# Side-chain changes in a minibinder against a phage protein

The target is a phage protein from Enterobacterales, or possibly one domain of it. The binding site is a stretch of β-sheet flanked by loops, with hydrophobic side chains among charged and polar ones.

Target sequence: MTPLMYERVRDMMVTQVLPATVITQPRYWRDTKQPKAAFVVFSPSGGSAIRKDLGSEYMVKVDVIGPKDSDSVADEIANLILSFVQDNPMPNDCIGHIENVGGFPRPMLSAEGRVVYSLLFACLYGE

Starting minibinder, 64 residues: MSEEFREYLARLRRFERWFERHMRRKKREAAGDPEARREVRDLERRLRRTLRQLARKVIEAAAQ

Co-folded model of the target and the binder:
Amino acid sequence: MTPLMYERVRDMMVTQVLPATVITQPRYWRDTKQPKAAFVVFSPSGGSAIRKDLGSEYMVKVDVIGPKDSDSVADEIANLILSFVQDNPMPNDCIGHIENVGGFPRPMLSAEGRVVYSLLFACLYGE
Amino acid sequence: MSEEFREYLARLRRFERWFERHMRRKKREAAGDPEARREVRDLERRLRRTLRQLARKVIEAAAQ
Repeated sequence: MTPLMYERVRDMMVTQVLPATVITQPRYWRDTKQPKAAFVVFSPSGGSAIRKDLGSEYMVKVDVIGPKDSDSVADEIANLILSFVQDNPMPNDCIGHIENVGGFPRPMLSAEGRVVYSLLFACLYGE
Repeated sequence: MSEEFREYLARLRRFERWFERHMRRKKREAAGDPEARREVRDLERRLRRTLRQLARKVIEAAAQ
């Protein structure tokens, strides 16, 4: 079974980018009641493939959600992700190309007071 | 020849092979569809930017 693009991006970032202490989740953020934990959530983004079979870019949203007790941890994680992608546009055999869209976004604040960065990537399948 | 240079050169070579295969496939799929052909040309331009960025890193690593 071929993983969907957001799953490939999650696997890549877990393996090659993110510290082991960062909790990753698919599709939605689910608060684990760990105020010192940082999260990264991977989801497909709207505006996906125009063509049904192959030709399309797949947009992946990567939400960086910092811990409650630090504003700077989200900055560090977002920068780590963006720097890695800039240096590794073909990070493995599963992702043929990955490129950030929109740069470093404005931070948002969650209802729980966590800093959030919503990063966007245009991705093409590899082999 | 540095380890960094070898790493970036390997990445460049892998990307070039994937790029040629990917673009050959896209051009074949877009045949006979003018809008698809335009989209494929725009994609090719973007991917050539990535190719140039990787090549630049190889050159920079070689200069160290």

All structures and binding outcomes described here are computed rather than measured.

The binder starts with two helices against the site. Its F15 and W18 (helix 1) and L47, T50 and L54 (helix 2) cover a patch formed by target P89, M90, G96, H97 and L124. Each mutant is made from, and compared with, the best design so far, called the parent.

## 1. R11K/H22Y/K26Q

In helix 1, R11 hydrogen-bonds to target N88 and the D87 backbone, H22 grazes target L124, and K26 rests against target G55. The triple mutant is expected to be a stronger binder and becomes the parent.

Binder Y22 and L43 now both pack against target L124. K11 keeps the bond to target N88, while Q26 only brushes target L54 and G55. Better burial of target L124 is a plausible cause, though no mutation is tested alone.

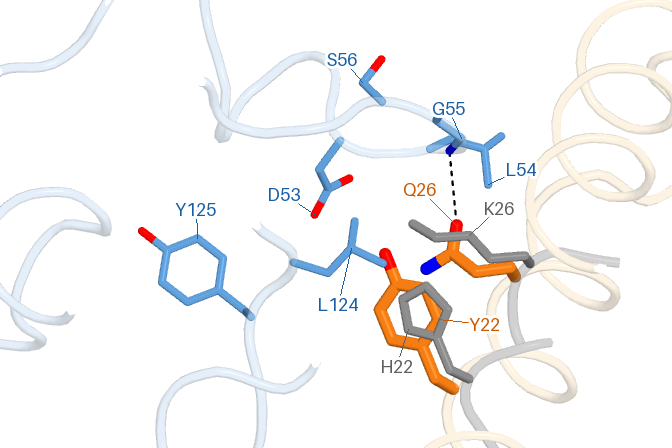
K26Q and H22Y near target D53 to S56, L124 and Y125, with old side chains gray, new ones orange and target residues blue. Each close-up shows one of several predicted models, with close polar atoms joined by dashes; the discussion ignores those that don't recur across predictions.

## 2. E16S/E29L/L43I

In this parent, E16 and E29 of helix 1 make no lasting contact, while L43 of helix 2 lies against target L124. The mutant is expected to bind about as well, so the parent stays.

L29 reaches target D53 and L54, but I43 only skims target G55 and L124. A gain in one place may offset a loss in the other.

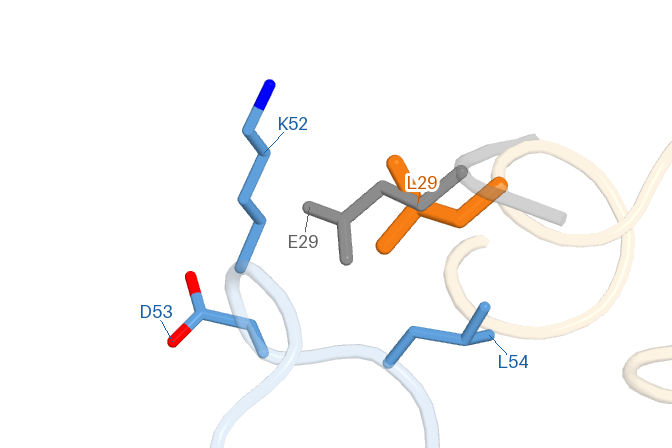
E29L beside target K52, D53 and L54.

## 3. T50H

T50, in helix 2, sits against target P89 and H97 and hydrogen-bonds to the latter. With histidine here, the design is expected to be a much weaker binder and is discarded.

No reliable binding geometry emerges, so the new contacts are unknown. The ring is probably too bulky for a space that suits threonine's methyl and hydroxyl groups.

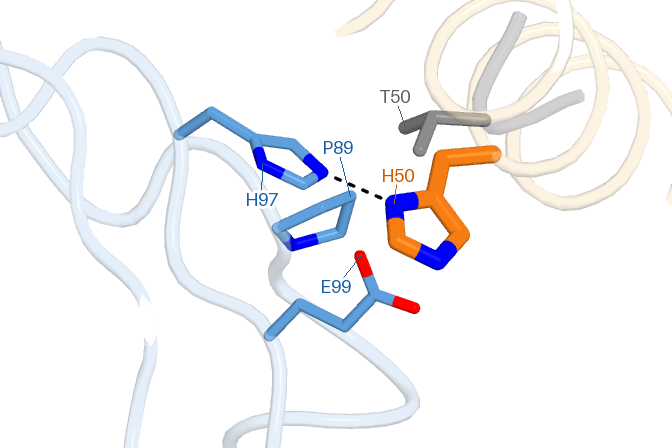
T50H with target P89, H97 and E99.

## 4. F15D/E39Q

F15 of helix 1 covers target M90 and H97, whereas E39 of helix 2 has no stable partner. A weaker binder is expected, and the parent is retained.

Q39 is also unengaged. D15 touches only target M90, binder W18 loses target M90 and H97, and binder K11 trades target N88 for the M90 backbone. A charge in the hydrophobic patch is the likelier cause, although the mutations are not separated.

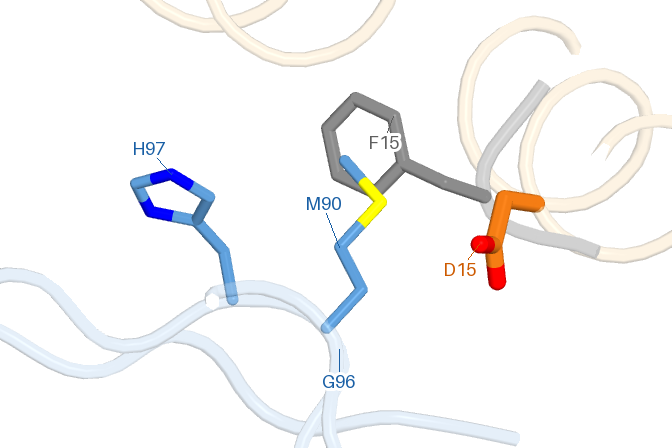
F15D with target M90, G96 and H97.

## 5. K57R

K57, late in helix 2, forms a salt bridge with target D87. Arginine leaves predicted binding essentially unchanged and is not adopted. R57 makes the same bridge, suggesting that either positive side chain serves.

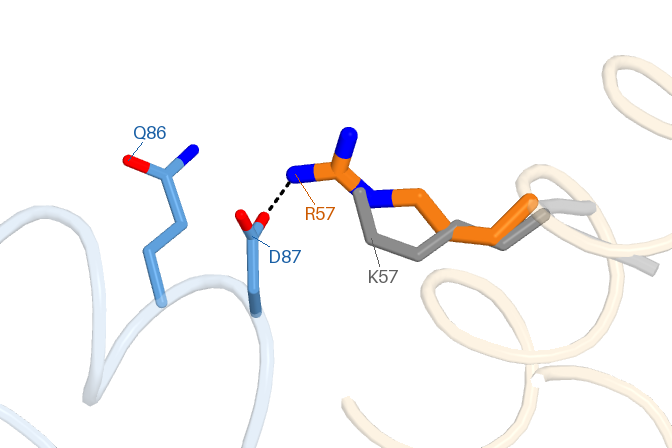
K57R beside target Q86 and D87.

## 6. Y22F

Y22 of helix 1 lies against target L124, and this mutation removes its hydroxyl. The mutant is expected to be a comparable binder, so tyrosine stays.

F22 contacts target L124 and G55, and binder L43 picks up target I50. The ring appears to supply the useful packing without help from the hydroxyl.

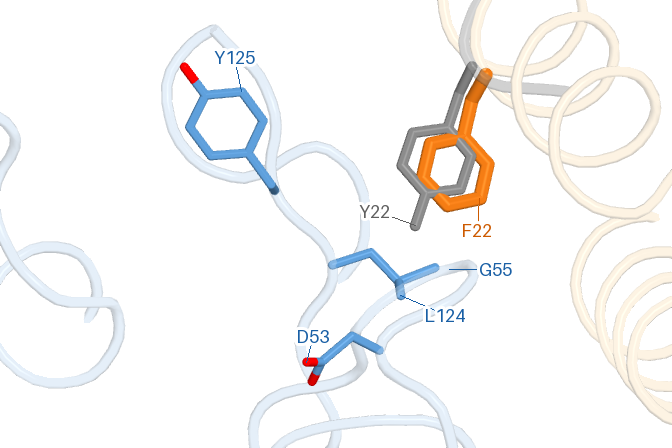
Y22F among target D53, G55, L124 and Y125.

## 7. K57V

Valine replaces the helix 2 lysine that pairs with target D87. Little change in binding is expected, and the parent stands.

V57 has no persistent target contact. The salt bridge therefore seems to contribute little, as is common for ion pairs exposed to water.

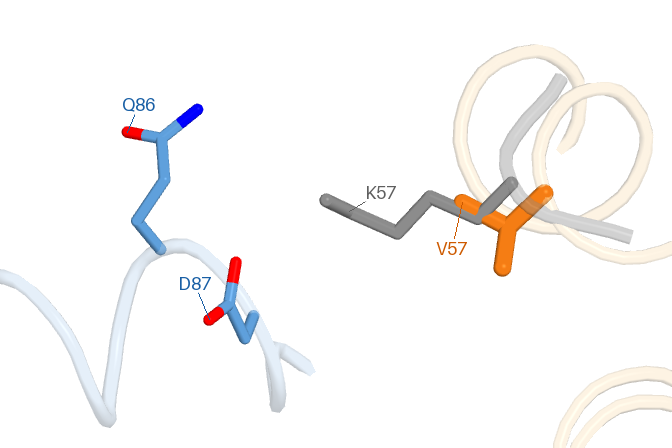
K57V beside target Q86 and D87.

## 8. W18F/F19M/R49A

W18 of helix 1 spans target M90, G96, H97, L124 and G126 and hydrogen-bonds to the target Y125 backbone. Neighbouring F19 and helix 2 residue R49 have no regular target partners. This combination is expected to be a far weaker binder and is dropped.

The complex cannot be modelled with confidence. Lost tryptophan contacts, altered packing between the helices or both could be responsible, and no single mutation can be blamed.

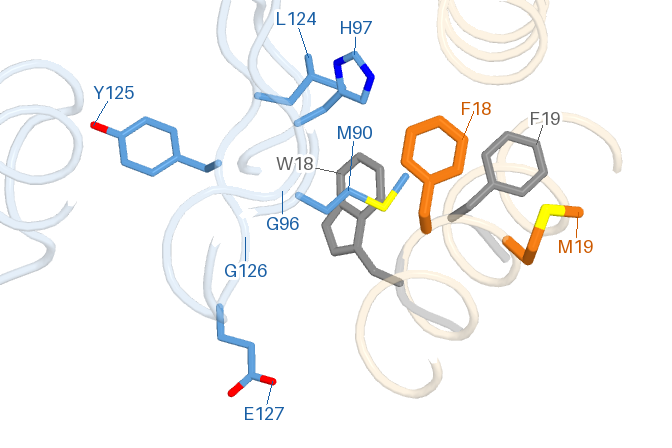
W18F and F19M with target M90, G96, H97 and L124 to E127.

## 9. E39A

E39, in helix 2, makes no sustained contact in the parent. The alanine mutant is expected to be a stronger binder and is carried forward.

A39 only grazes target L54 and G55, but binder E29 and V40 now pack against target L54, and binder L43 against target G55. Removing a long, charged side chain probably lets the helices settle closer to this loop. A residue without contacts can thus influence those of its neighbours.

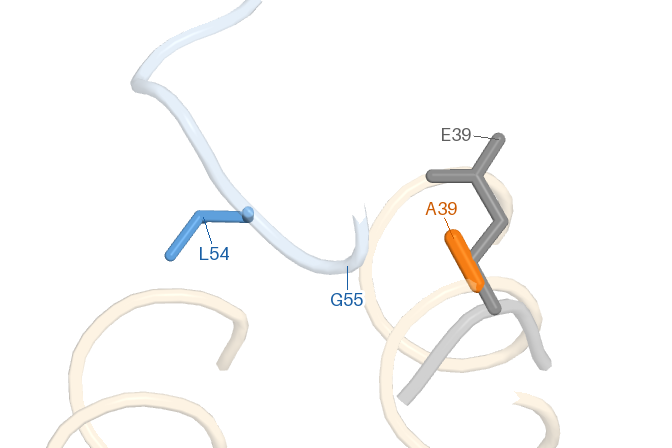
E39A beside target L54 and G55.

## 10. E29V/A30D

Near the end of helix 1, E29 leans on target L54 and A30 touches it lightly. The double mutant is expected to be a weaker binder and is set aside.

V29 shifts to target D53, D30 finds no partner, and binder V40 and L43 lose target L54 and G55, respectively. Valine and aspartate both favor helices less than the residues they replace, which may disturb the fit.

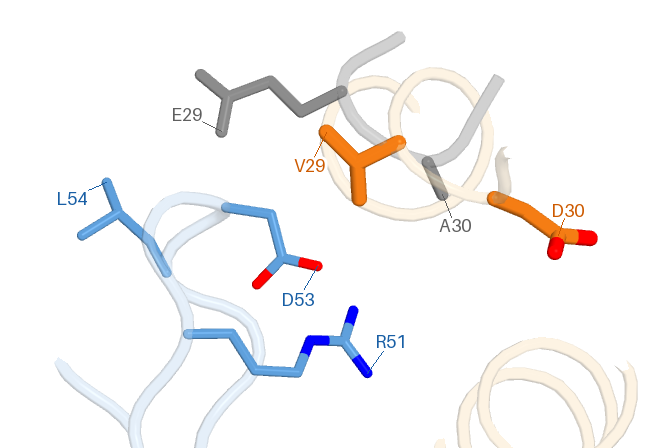
E29V and A30D near target R51, D53 and L54.

## 11. R46Q

R46 of helix 2 forms salt bridges with target E57 and E99. Glutamine is expected to give a similar binder, and arginine is retained.

Q46 hydrogen-bonds to both glutamates, although binder K11 loses its bond to the target D87 backbone. A neutral donor apparently satisfies this acidic pair about as well as a charged one.

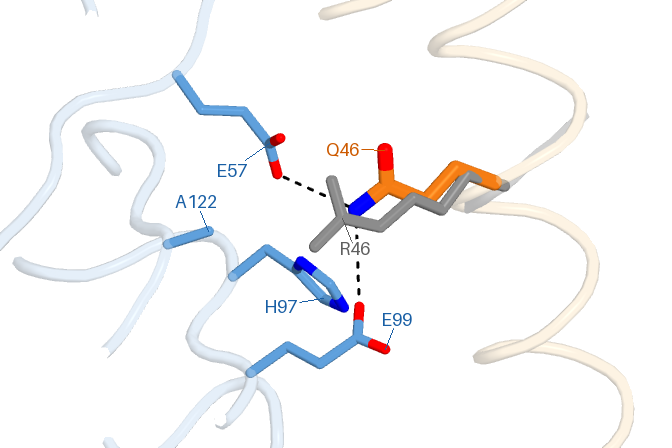
R46Q with target E57, H97, E99 and A122.

## 12. F15I

Isoleucine replaces the helix 1 ring that covers target M90 and H97. The result is expected to be a much weaker binder, so F15 stays.

I15 keeps only target M90. Despite added packing elsewhere, binder K11 loses its bonds to target D87 and N88. Both aspartate and isoleucine give up target H97, suggesting that this position needs the reach and flat face of a ring as well as hydrophobicity.

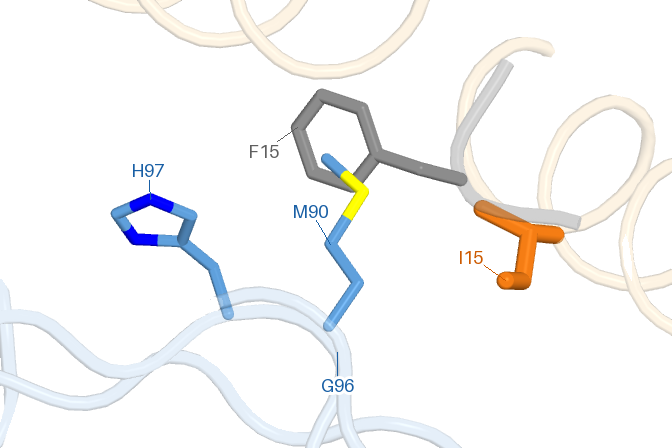
F15I with target M90, G96 and H97.

## 13. K11R/A39E

Both mutations restore starting residues. K11 of helix 1 bonds to target N88 and the D87 backbone, while A39 of helix 2 brushes target L54 and G55. The reversion is expected to be a weaker binder and is not kept.

R11 retains only target N88, E39 is unengaged, and binder A36 and V40 lose target L54. This agrees with mutant 9, implicating glutamate, while the effect of K11R remains uncertain.

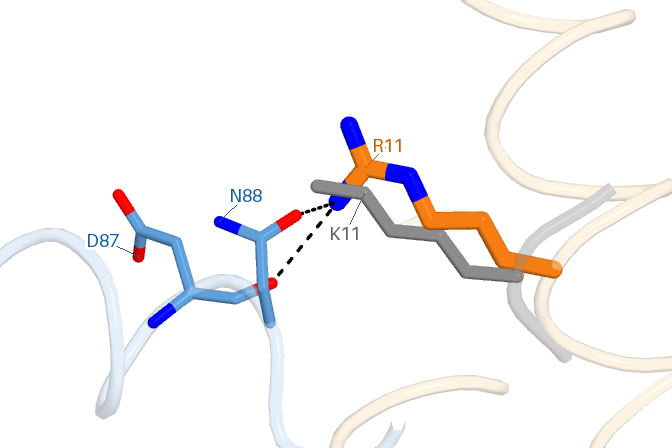
K11R beside target D87 and N88.

## 14. W18F/L43I

W18 of helix 1 contacts target M90, G96, H97 and L124 and bonds to the target Y125 backbone. L43 of helix 2 meets target G55, E57 and L124. Together the mutations are expected to give a stronger binder, which becomes the parent.

F18 covers target M90, G96 and G126, and I43 keeps target G55 and L124. Binder R25 gains a salt bridge and a backbone hydrogen bond with target D53, and binder A39 settles onto target G55, though binder V40 leaves target L54. The new shapes may reseat the helices along this loop. Neither mutation was part of an improvement in mutant 2 or 8, so context appears to matter.

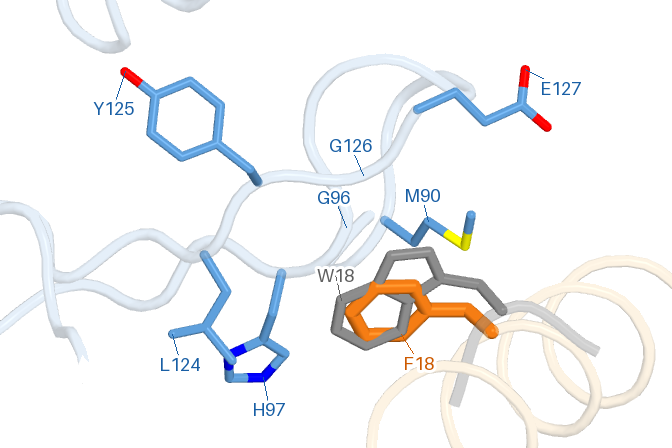
W18F with target M90, G96, H97 and L124 to E127.

## 15. R21Y/A36M/K57G

R21 of helix 1 just reaches target E127. In helix 2, A36 nestles against target I50 and L54, and K57 grazes target D87. A far weaker binder is expected, and the parent remains.

Y21 and G57 lack stable contacts, and M36 keeps only target L54. Binder R25 and Q26 lose their bonds to target D53, despite gains elsewhere. Methionine may push the loop away, or glycine may loosen the helix, but these effects cannot be separated.

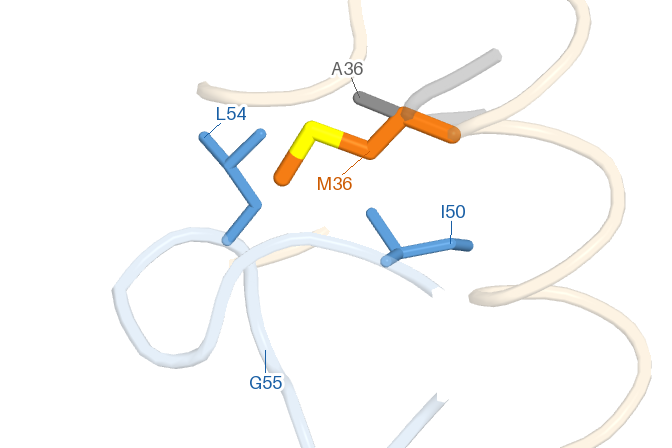
A36M with target I50, L54 and G55.

## 16. A39G/I43A

In helix 2, A39 rests against target I50 and G55, and I43 against target G55 and L124. With both shortened, the mutant is expected to be a weaker binder and is discarded.

G39 only skims the loop, and A43 no longer reaches target L124. Binder R25 loses its bonds to target D53, and binder R46 its bridge to target E99. Reduced packing and glycine's flexibility could both contribute.

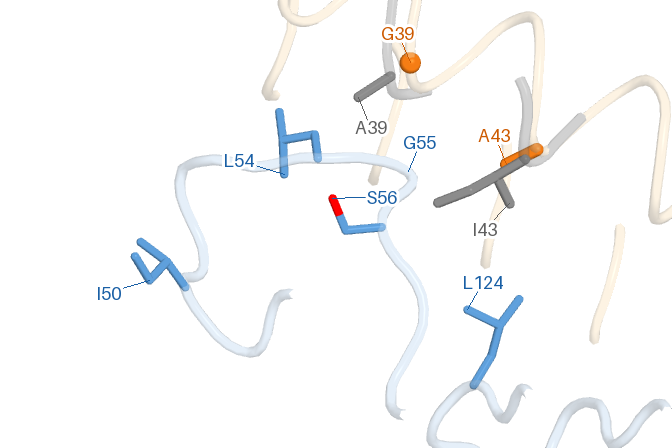
I43A and A39G with target I50, L54, G55, S56 and L124.

## The final design

The best design is mutant 14, which carries R11K/W18F/H22Y/K26Q/E39A/L43I. Its interface is confidently predicted, and it is expected to be a much stronger binder than the starting design.

Final sequence: MSEEFREYLAKLRRFERFFERYMRRQKREAAGDPEARRAVRDIERRLRRTLRQLARKVIEAAAQ

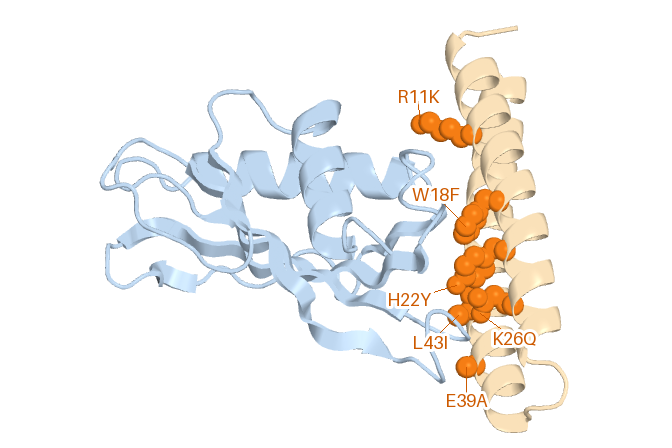
The whole final complex, with the target pale blue, the binder pale orange and side chains that differ from the start as orange spheres.

## What this target wants from a binder

The predictions favor a closely fitted hydrophobic centre. Binder F15 covers target M90 and H97, while compact T50 fits against target P89 and hydrogen-bonds to target H97. Aromatic rings at binder positions 18 and 22 and aliphatic side chains at 43, 47 and 54 complete this surface, with 22, 43 and 47 gathered around target L124.

Along the target loop from I50 to G55, the favored design has alanines at binder positions 36 and 39, with R25 and Q26 bonding to target D53. Elsewhere, binder K11 bonds to target D87 and N88, and a hydrogen-bond donor at binder position 46, charged or neutral, suits target E57 and E99. The charge at binder position 57 appears dispensable.

The models disfavor losing the ring at binder position 15, adding bulk at 50 and placing glutamate at 39. Less certainly, because the evidence comes from combined mutations, they also argue against enlarging 36, trimming 43 to alanine and putting poor helix formers into either helix.